A tyrosine on a loop, its broad ring able both to cover neighbors and to hydrogen bond, is the most distinctive residue of this site. The target is a TyrR/PhhR family helix-turn-helix DNA-binding protein from Enterobacteriaceae, possibly a single domain of it, and the binder is an 81-residue minibinder.

Target: DLLNLPPLRDCPQDIMPLTELFVARFADEQGVPRPKLSADLSTVLTRYGWPGNVRQLKNAIYRALTQLEGYELRPQDILLPDYDAATVAVGEDAMEGSLDDITSRFERSVLTQLYRSYPSTRKLAKRLGVSHTAIANKLREYGLSQKKGEE

Starting binder: PSGADRRRKAELAVLAPELLALLADPGAPPREIAASWRRAERYMTDDERARAGRLTQRYIMRGRPPEVLREIREEFARILQ

The two are predicted to dock like this:
């Protein structure tokens, strides 16, 4: 991968050509027919933020094609995690481990959700009532600050 | 049936046996199967492609069950009636 490539969301014109490339590559690798791409696929894929960029797109397409039961690839066949999925439903796995483990998972979930709404360490710190340094350390610890930079 | 319909089916009658032979061959390279499909699908209607394509994907992705290959053969036989 080349350094300094812009995020895929900033190059929406690349999304459908890359999708077609990955579909063709999968079909050739597996020997399956290429599915029809539904008319609304472009709209849905270009509106998604692609936080994992091209790697996420490739993996999403390959997963969808592996599980596809029809001959048409539609938006509902592609797992696109909700940006607001940081609103975490508490599950059985959320209660496993020590109190520190449980607290850390919950804290990570909250920070993930709020960082999408407050994409500045300073704004997030103000929202949560804590120091900028404390939030910066937490974001770094949880791997959430790697995209934090100039915008 | 229209003359165009007969002409497309004549082309498919040549191409479908080639595709079916590749699907039946456990040693067939995946790229050759994909290429054969691309040639044949040009002579199929949207509905024919959807039915045969779904069966072909199921066949390959589910470990090539013989009953699915039979269904694919029957689908092409129906198309070529």

The site comprises two stretches of the target, F26 to K36 and L65 to Y71, each running from a helix into a loop. The binder meets them with its second and third helices. Every structure here is a prediction, and every outcome is calculated from those structures rather than measured.

## Round 1: I60V

Binder I60, in helix 3, rests against target G31 and V32. I60V, predicted call: no difference. Valine keeps V32 and lets go of G31, suggesting that isoleucine's extra carbon adds little. The starting design remains the running best.

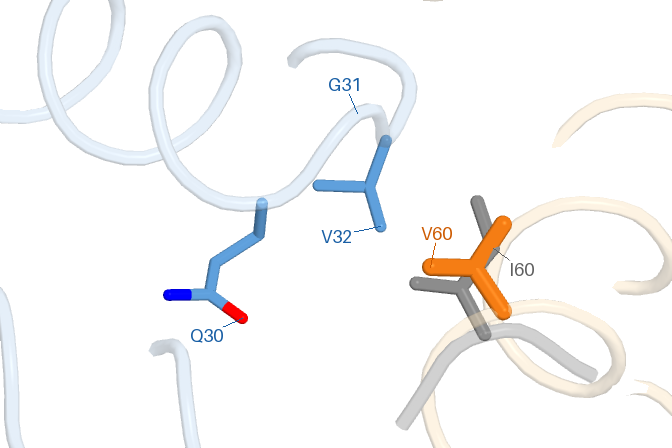
I60V beside target Q30, G31 and V32, with the old side chain gray, the new one orange and target residues blue. The close-ups each come from a single predicted structure, whose polar contacts are dashed; the text goes by what most predictions agree on, which may be fewer bonds.

## Round 2: E41K

Binder E41, in helix 2, only grazes target Y71. The modelled outcome of E41K is a greatly destabilized complex. The variant cannot be placed reliably on the target. So faint a contact does not explain the loss, though another positive charge may sit badly on this arginine-rich binder face.

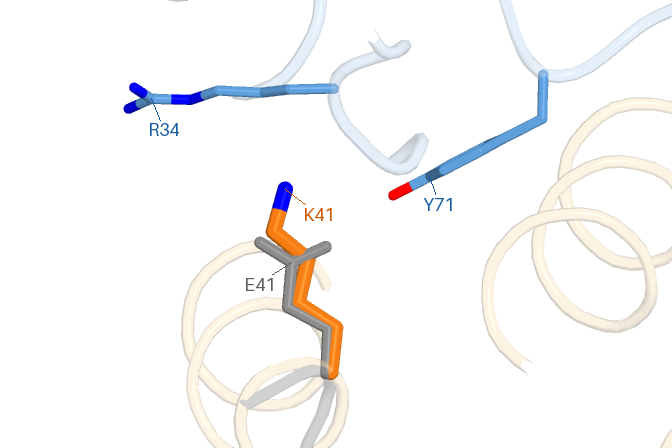
E41K near target R34 and Y71, overlaid on the earlier design's pose.

## Round 3: R49A and I60V

In the binder's third helix, R49 leans on target Y71, and I60 on G31 and V32. Here's the takeaway for R49A with I60V: predicted binding improves. The smaller residues keep those contacts, and binder W37 now reaches Y71 too. Since I60V alone was neutral, R49A is the likelier cause, perhaps by clearing room around the tyrosine. Both mutations enter the running best.

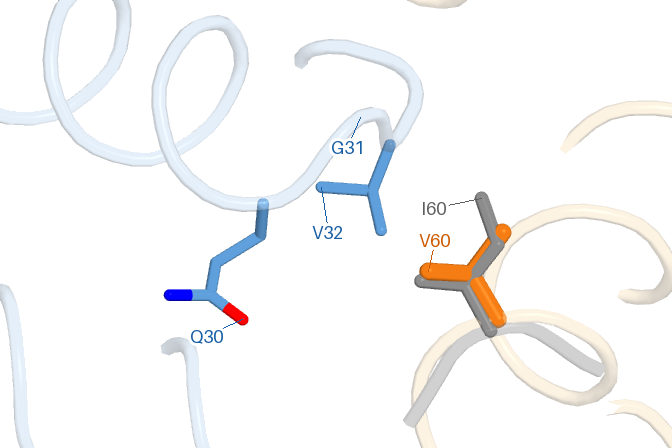
I60V with target Q30, G31 and V32.

## Round 4: T56N

Binder T56, in helix 3, lies against target P33. The T56N variant is predicted to be a far worse binder than the running best. No dependable binding arrangement emerges. Asparagine lacks threonine's methyl group, and its polar amide is probably a poor partner for the nonpolar proline ring.

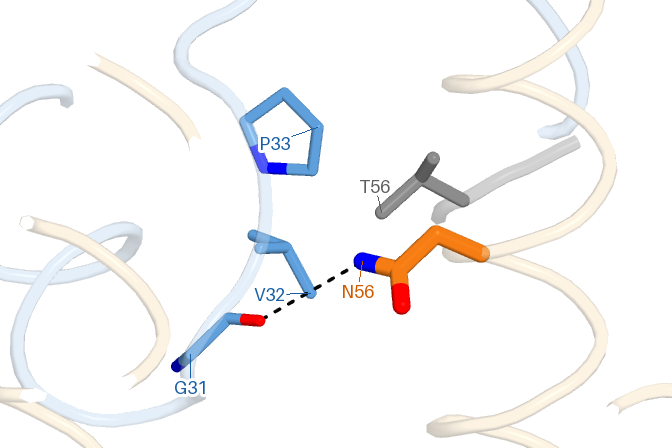
T56N next to target G31, V32 and P33.

## Round 5: T56V

T56V replaces the same threonine facing target P33, exchanging its hydroxyl for a methyl. The predicted call: better. Valine retains the proline contact with almost the same shape, so the gain plausibly comes from offering the ring a wholly nonpolar surface. T56V is carried forward.

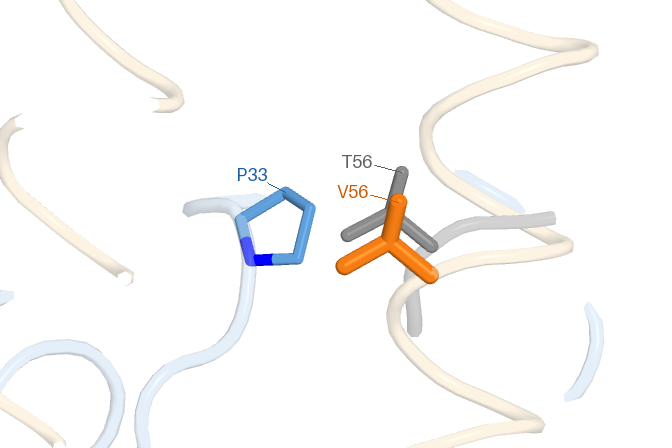
T56V and target P33.

## Round 6: R54Q

Binder R54, in helix 3, lies along target E69 and G70 and hydrogen bonds to the E69 backbone. R54Q leaves the modelled complex about as stable as before. Glutamine preserves the hydrogen bond and the G70 contact, so a positive charge seems unnecessary here. The running best keeps R54.

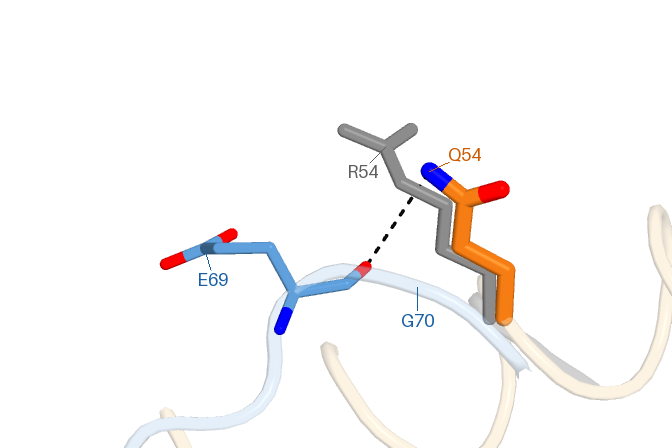
R54Q beside target E69 and G70.

## Round 7: R38Y and A50F

Binder R38, in helix 2, forms a salt bridge with target D28 and touches the like-charged R34, while A50, in helix 3, meets Y71. The takeaway for R38Y with A50F: expected binding deteriorates sharply. Y38 finds no lasting partner, F50 still touches Y71, and binder Q57 slips off target L68. The missing salt bridge and the added bulk are both suspects, and this round cannot separate them.

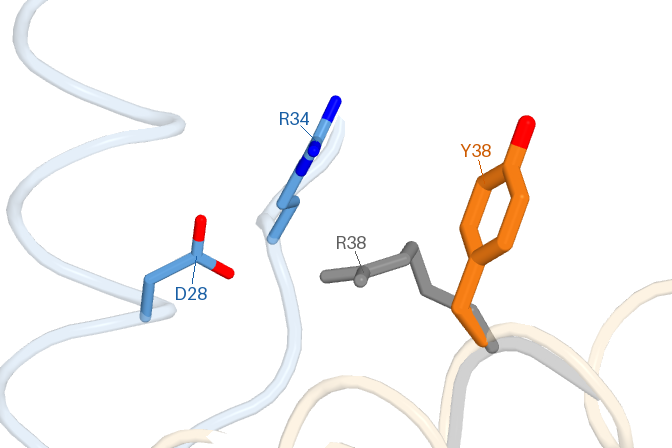
R38Y with target D28 and R34.

## Round 8: V56Y

Binder V56 sits against target P33. In the prediction, the V56Y variant binds far worse than the running best. Tyrosine spreads over G31, V32 and P33 and hydrogen bonds to the G31 backbone, and binder Q57 picks up P33. However, binder I33 leaves G31, A50 leaves Y71, and Q57 loses its bond to the L65 backbone. The ring appears to make its own contacts by levering the rest of the interface out of place.

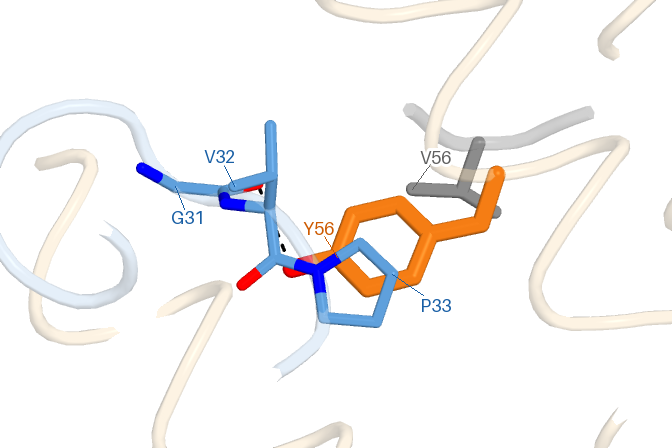
V56Y alongside target G31, V32 and P33.

## Round 9: A50W

The methyl of binder A50 touches target Y71. A50W, computed call: worse. Tryptophan reaches both Y71 and E72, but binder R54 comes away from G70. A large ring here probably holds helix 3 off the target loop, so alanine stays.

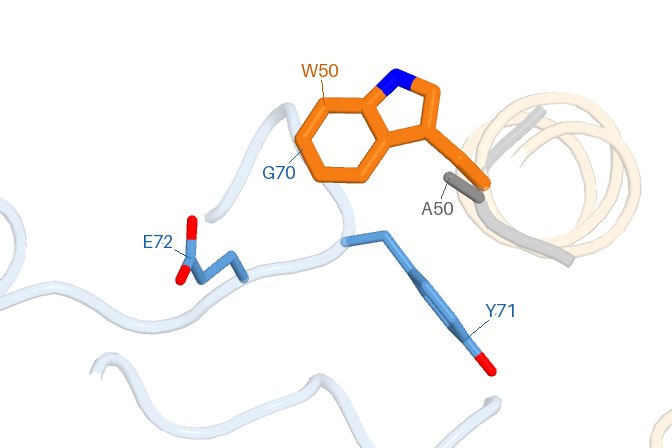
A50W near target G70, Y71 and E72.

## Round 10: R62L

Binder R62, in helix 3, hydrogen bonds to the backbone of target T66 and forms a salt bridge with E69. The predicted outcome of R62L is severe destabilization of the complex. The variant settles into no trustworthy position. Leucine can make neither polar interaction, which suggests that they anchor this end of the helix.

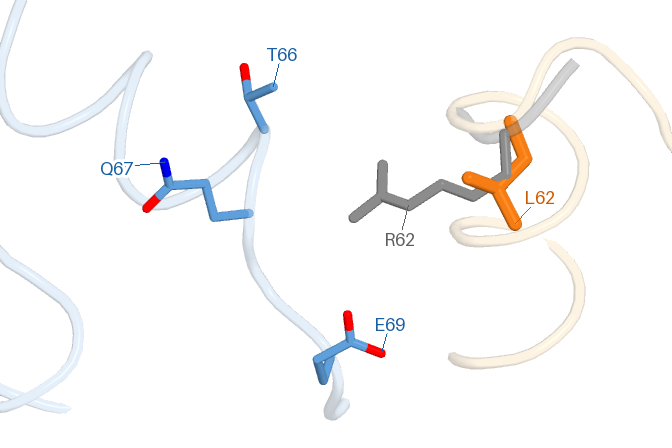
R62L near target T66, Q67 and E69, superimposed on the earlier design's pose.

## Round 11: E41R

In the running best, binder E41 now hydrogen bonds to target Y71. Here's the takeaway for E41R: modelled binding deteriorates. Arginine merely brushes Y71, and binder Q57 loses touch with L68. Glutamate can accept a hydrogen bond from the tyrosine hydroxyl, whereas arginine and lysine side chains are donors, and the failure of both suggests that positive charge is unwelcome here.

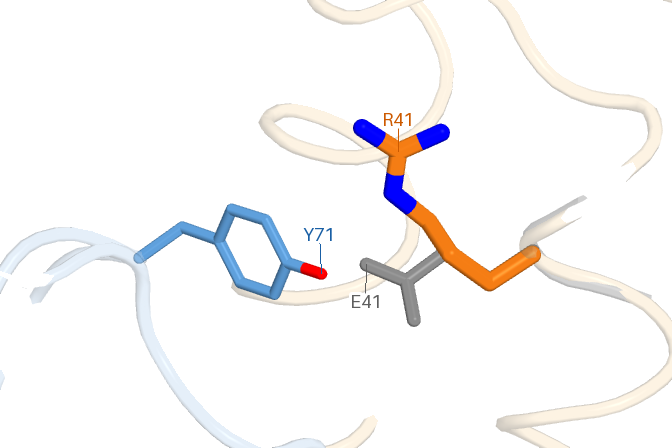
E41R and target Y71.

## Round 12: A50Y and M61T

In helix 3 of the binder, A50 touches target Y71, and M61 nestles among F26, Q30, V32 and T66. The variant with A50Y and M61T is expected to bind far worse than the running best. Its placement on the target is uncertain. Tyrosine may crowd the loop as tryptophan seemed to, and threonine may be too short to fill methionine's hollow, but neither can be blamed alone.

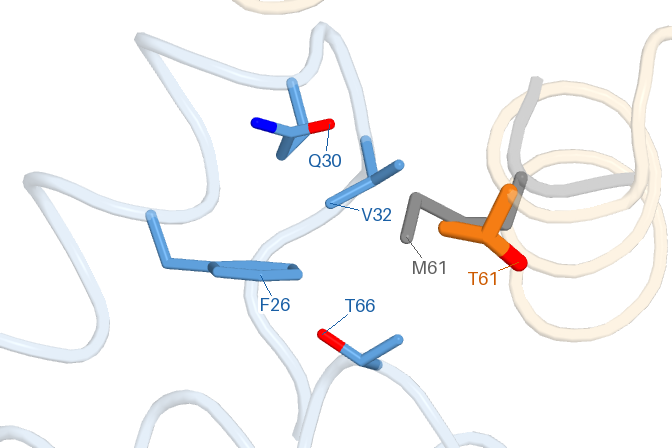
M61T among target F26, Q30, V32 and T66.

## Round 13: R38K

Binder R38 pairs with target D28 while lying against R34. R38K, predicted call: worse. Lysine loses the salt bridge yet remains near the positive R34. Farther away, binder R54 releases G70, and Q57 releases L65 and L68. Charge alone is apparently not enough, and arginine's longer reach and flat, hydrogen-bonding tip may be what secures D28.

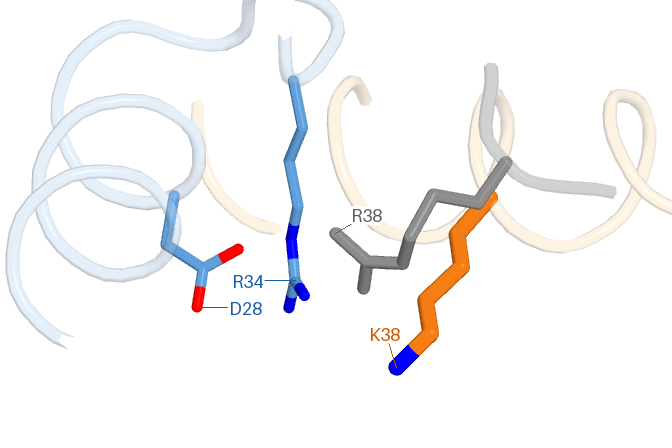
R38K beside target D28 and R34.

## Round 14: A50S

A50S adds a hydroxyl to the binder alanine that meets target Y71. The computed outcome is an essentially unchanged complex. Serine keeps the contact. Set beside the tryptophan result, this suggests that small size matters more here than polarity. A50 is retained.

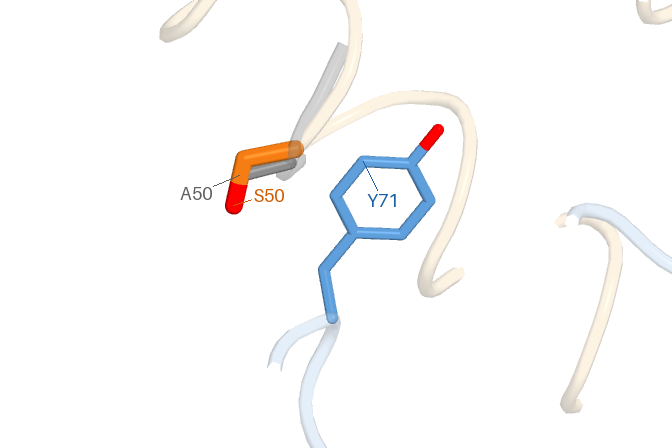
A50S with target Y71.

## Round 15: I33Y

Binder I33, in helix 2, covers target G31. The takeaway for I33Y: predicted binding deteriorates greatly. Tyrosine still touches G31, and binder A34 now does too, so the contacts do not explain the drop. Possibly the ring fits poorly where the binder comes so close to the target backbone.

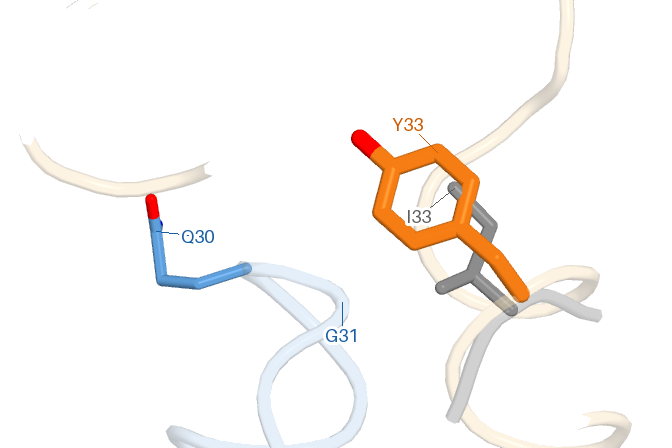
I33Y next to target Q30 and G31.

## Round 16: V60F

Binder V60 rests on target V32. The V60F variant is modelled as a much worse binder than the running best. It yields no convincing docked arrangement. Valine and isoleucine both fit here, so the rigid phenyl ring likely exceeds the space available.

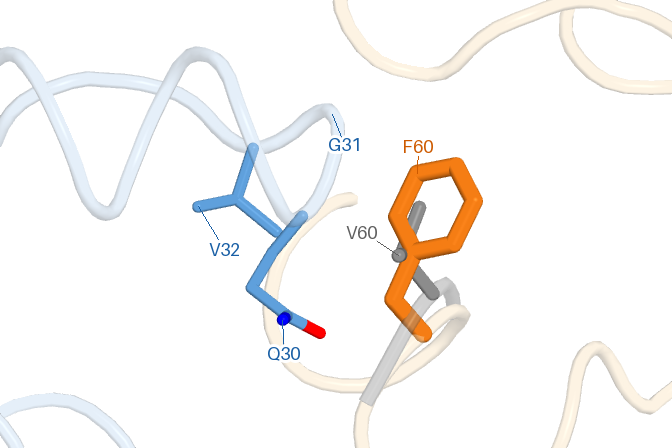
V60F near target Q30, G31 and V32, laid over the earlier design's pose.

## Round 17: Q57K

Binder Q57, in helix 3, touches target L68 and hydrogen bonds to the backbones of L65 and L68. Q57K, predicted call: better. Lysine keeps those bonds and lays its carbon chain against V32, although binder M61 loses F26. The target helix ends here, and a positive amine plausibly suits the backbone carbonyls exposed at a helix end. Q57K joins the running best.

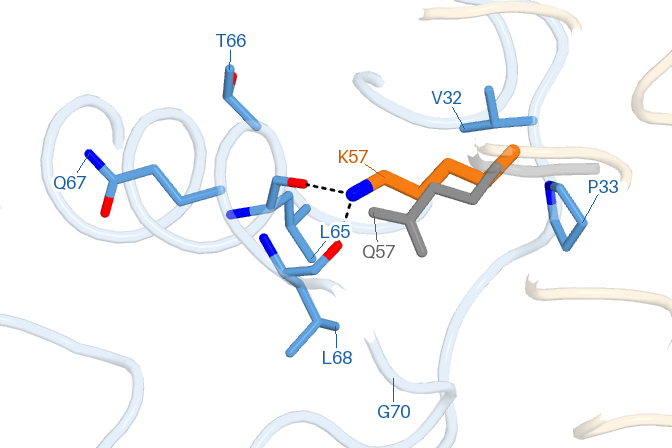
Q57K amid target V32, P33, L65, T66, Q67, L68 and G70.

## Round 18: I33F and K57E

Binder I33 covers target G31, while K57 touches V32 and bonds to the L65 and L68 backbones. Together, I33F and K57E strongly destabilize the predicted complex. F33 extends over G31, V32 and P33, and binder A34 meets D28, but M61 leaves Q30. E57 loses the hydrogen bonds and only skims its neighbors. A carboxylate cannot donate to carbonyls, and a ring at position 33 has already fared badly, so either mutation could be responsible. Neither is kept.

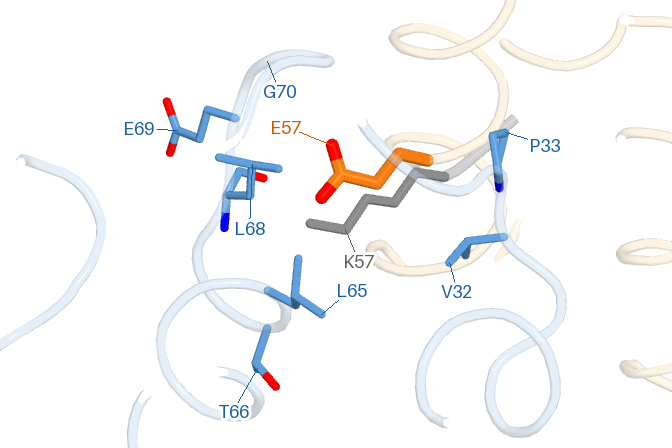
K57E amid target V32, P33, L65, T66, L68, E69 and G70.

## The final design

The best design overall comes from round 17 and carries R49A, T56V, Q57K and I60V. It is predicted to bind far better than the start, with a confidently modelled interface.

Final binder: PSGADRRRKAELAVLAPELLALLADPGAPPREIAASWRRAERYMTDDEAARAGRLVKRYVMRGRPPEVLREIREEFARILQ

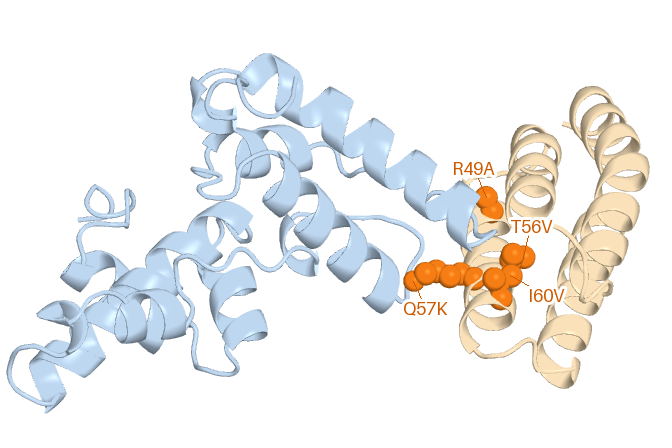
The whole final complex, with the target pale blue, the binder pale orange and side chains that differ from the start as orange spheres.

## What this target wants

Against the target's G31, V32 and P33, the predictions favor compact nonpolar side chains: isoleucine at binder position 33, valine at 56, and valine or isoleucine at 60. Binder M61 fills the space by Q30, V32 and T66, though it was never changed alone. Around target Y71, they favor alanine at 49 and alanine or serine at 50, with binder W37 and E41 supplying hydrogen bonds to the tyrosine.

The favored polar anchors are arginine at 38 for target D28, lysine at 57 for the L65 and L68 backbones, and arginine at 62 for E69. Position 54 accepts arginine or glutamine. The final model also pairs binder D46 with target K36, a salt bridge no round tests.

The predictions argue against aromatic rings at 33, 50, 56 and 60, asparagine at 56, positive charge at 41, and giving up the arginines at 38 and 62. On this surface, a larger side chain that touches more of the target often costs contacts elsewhere.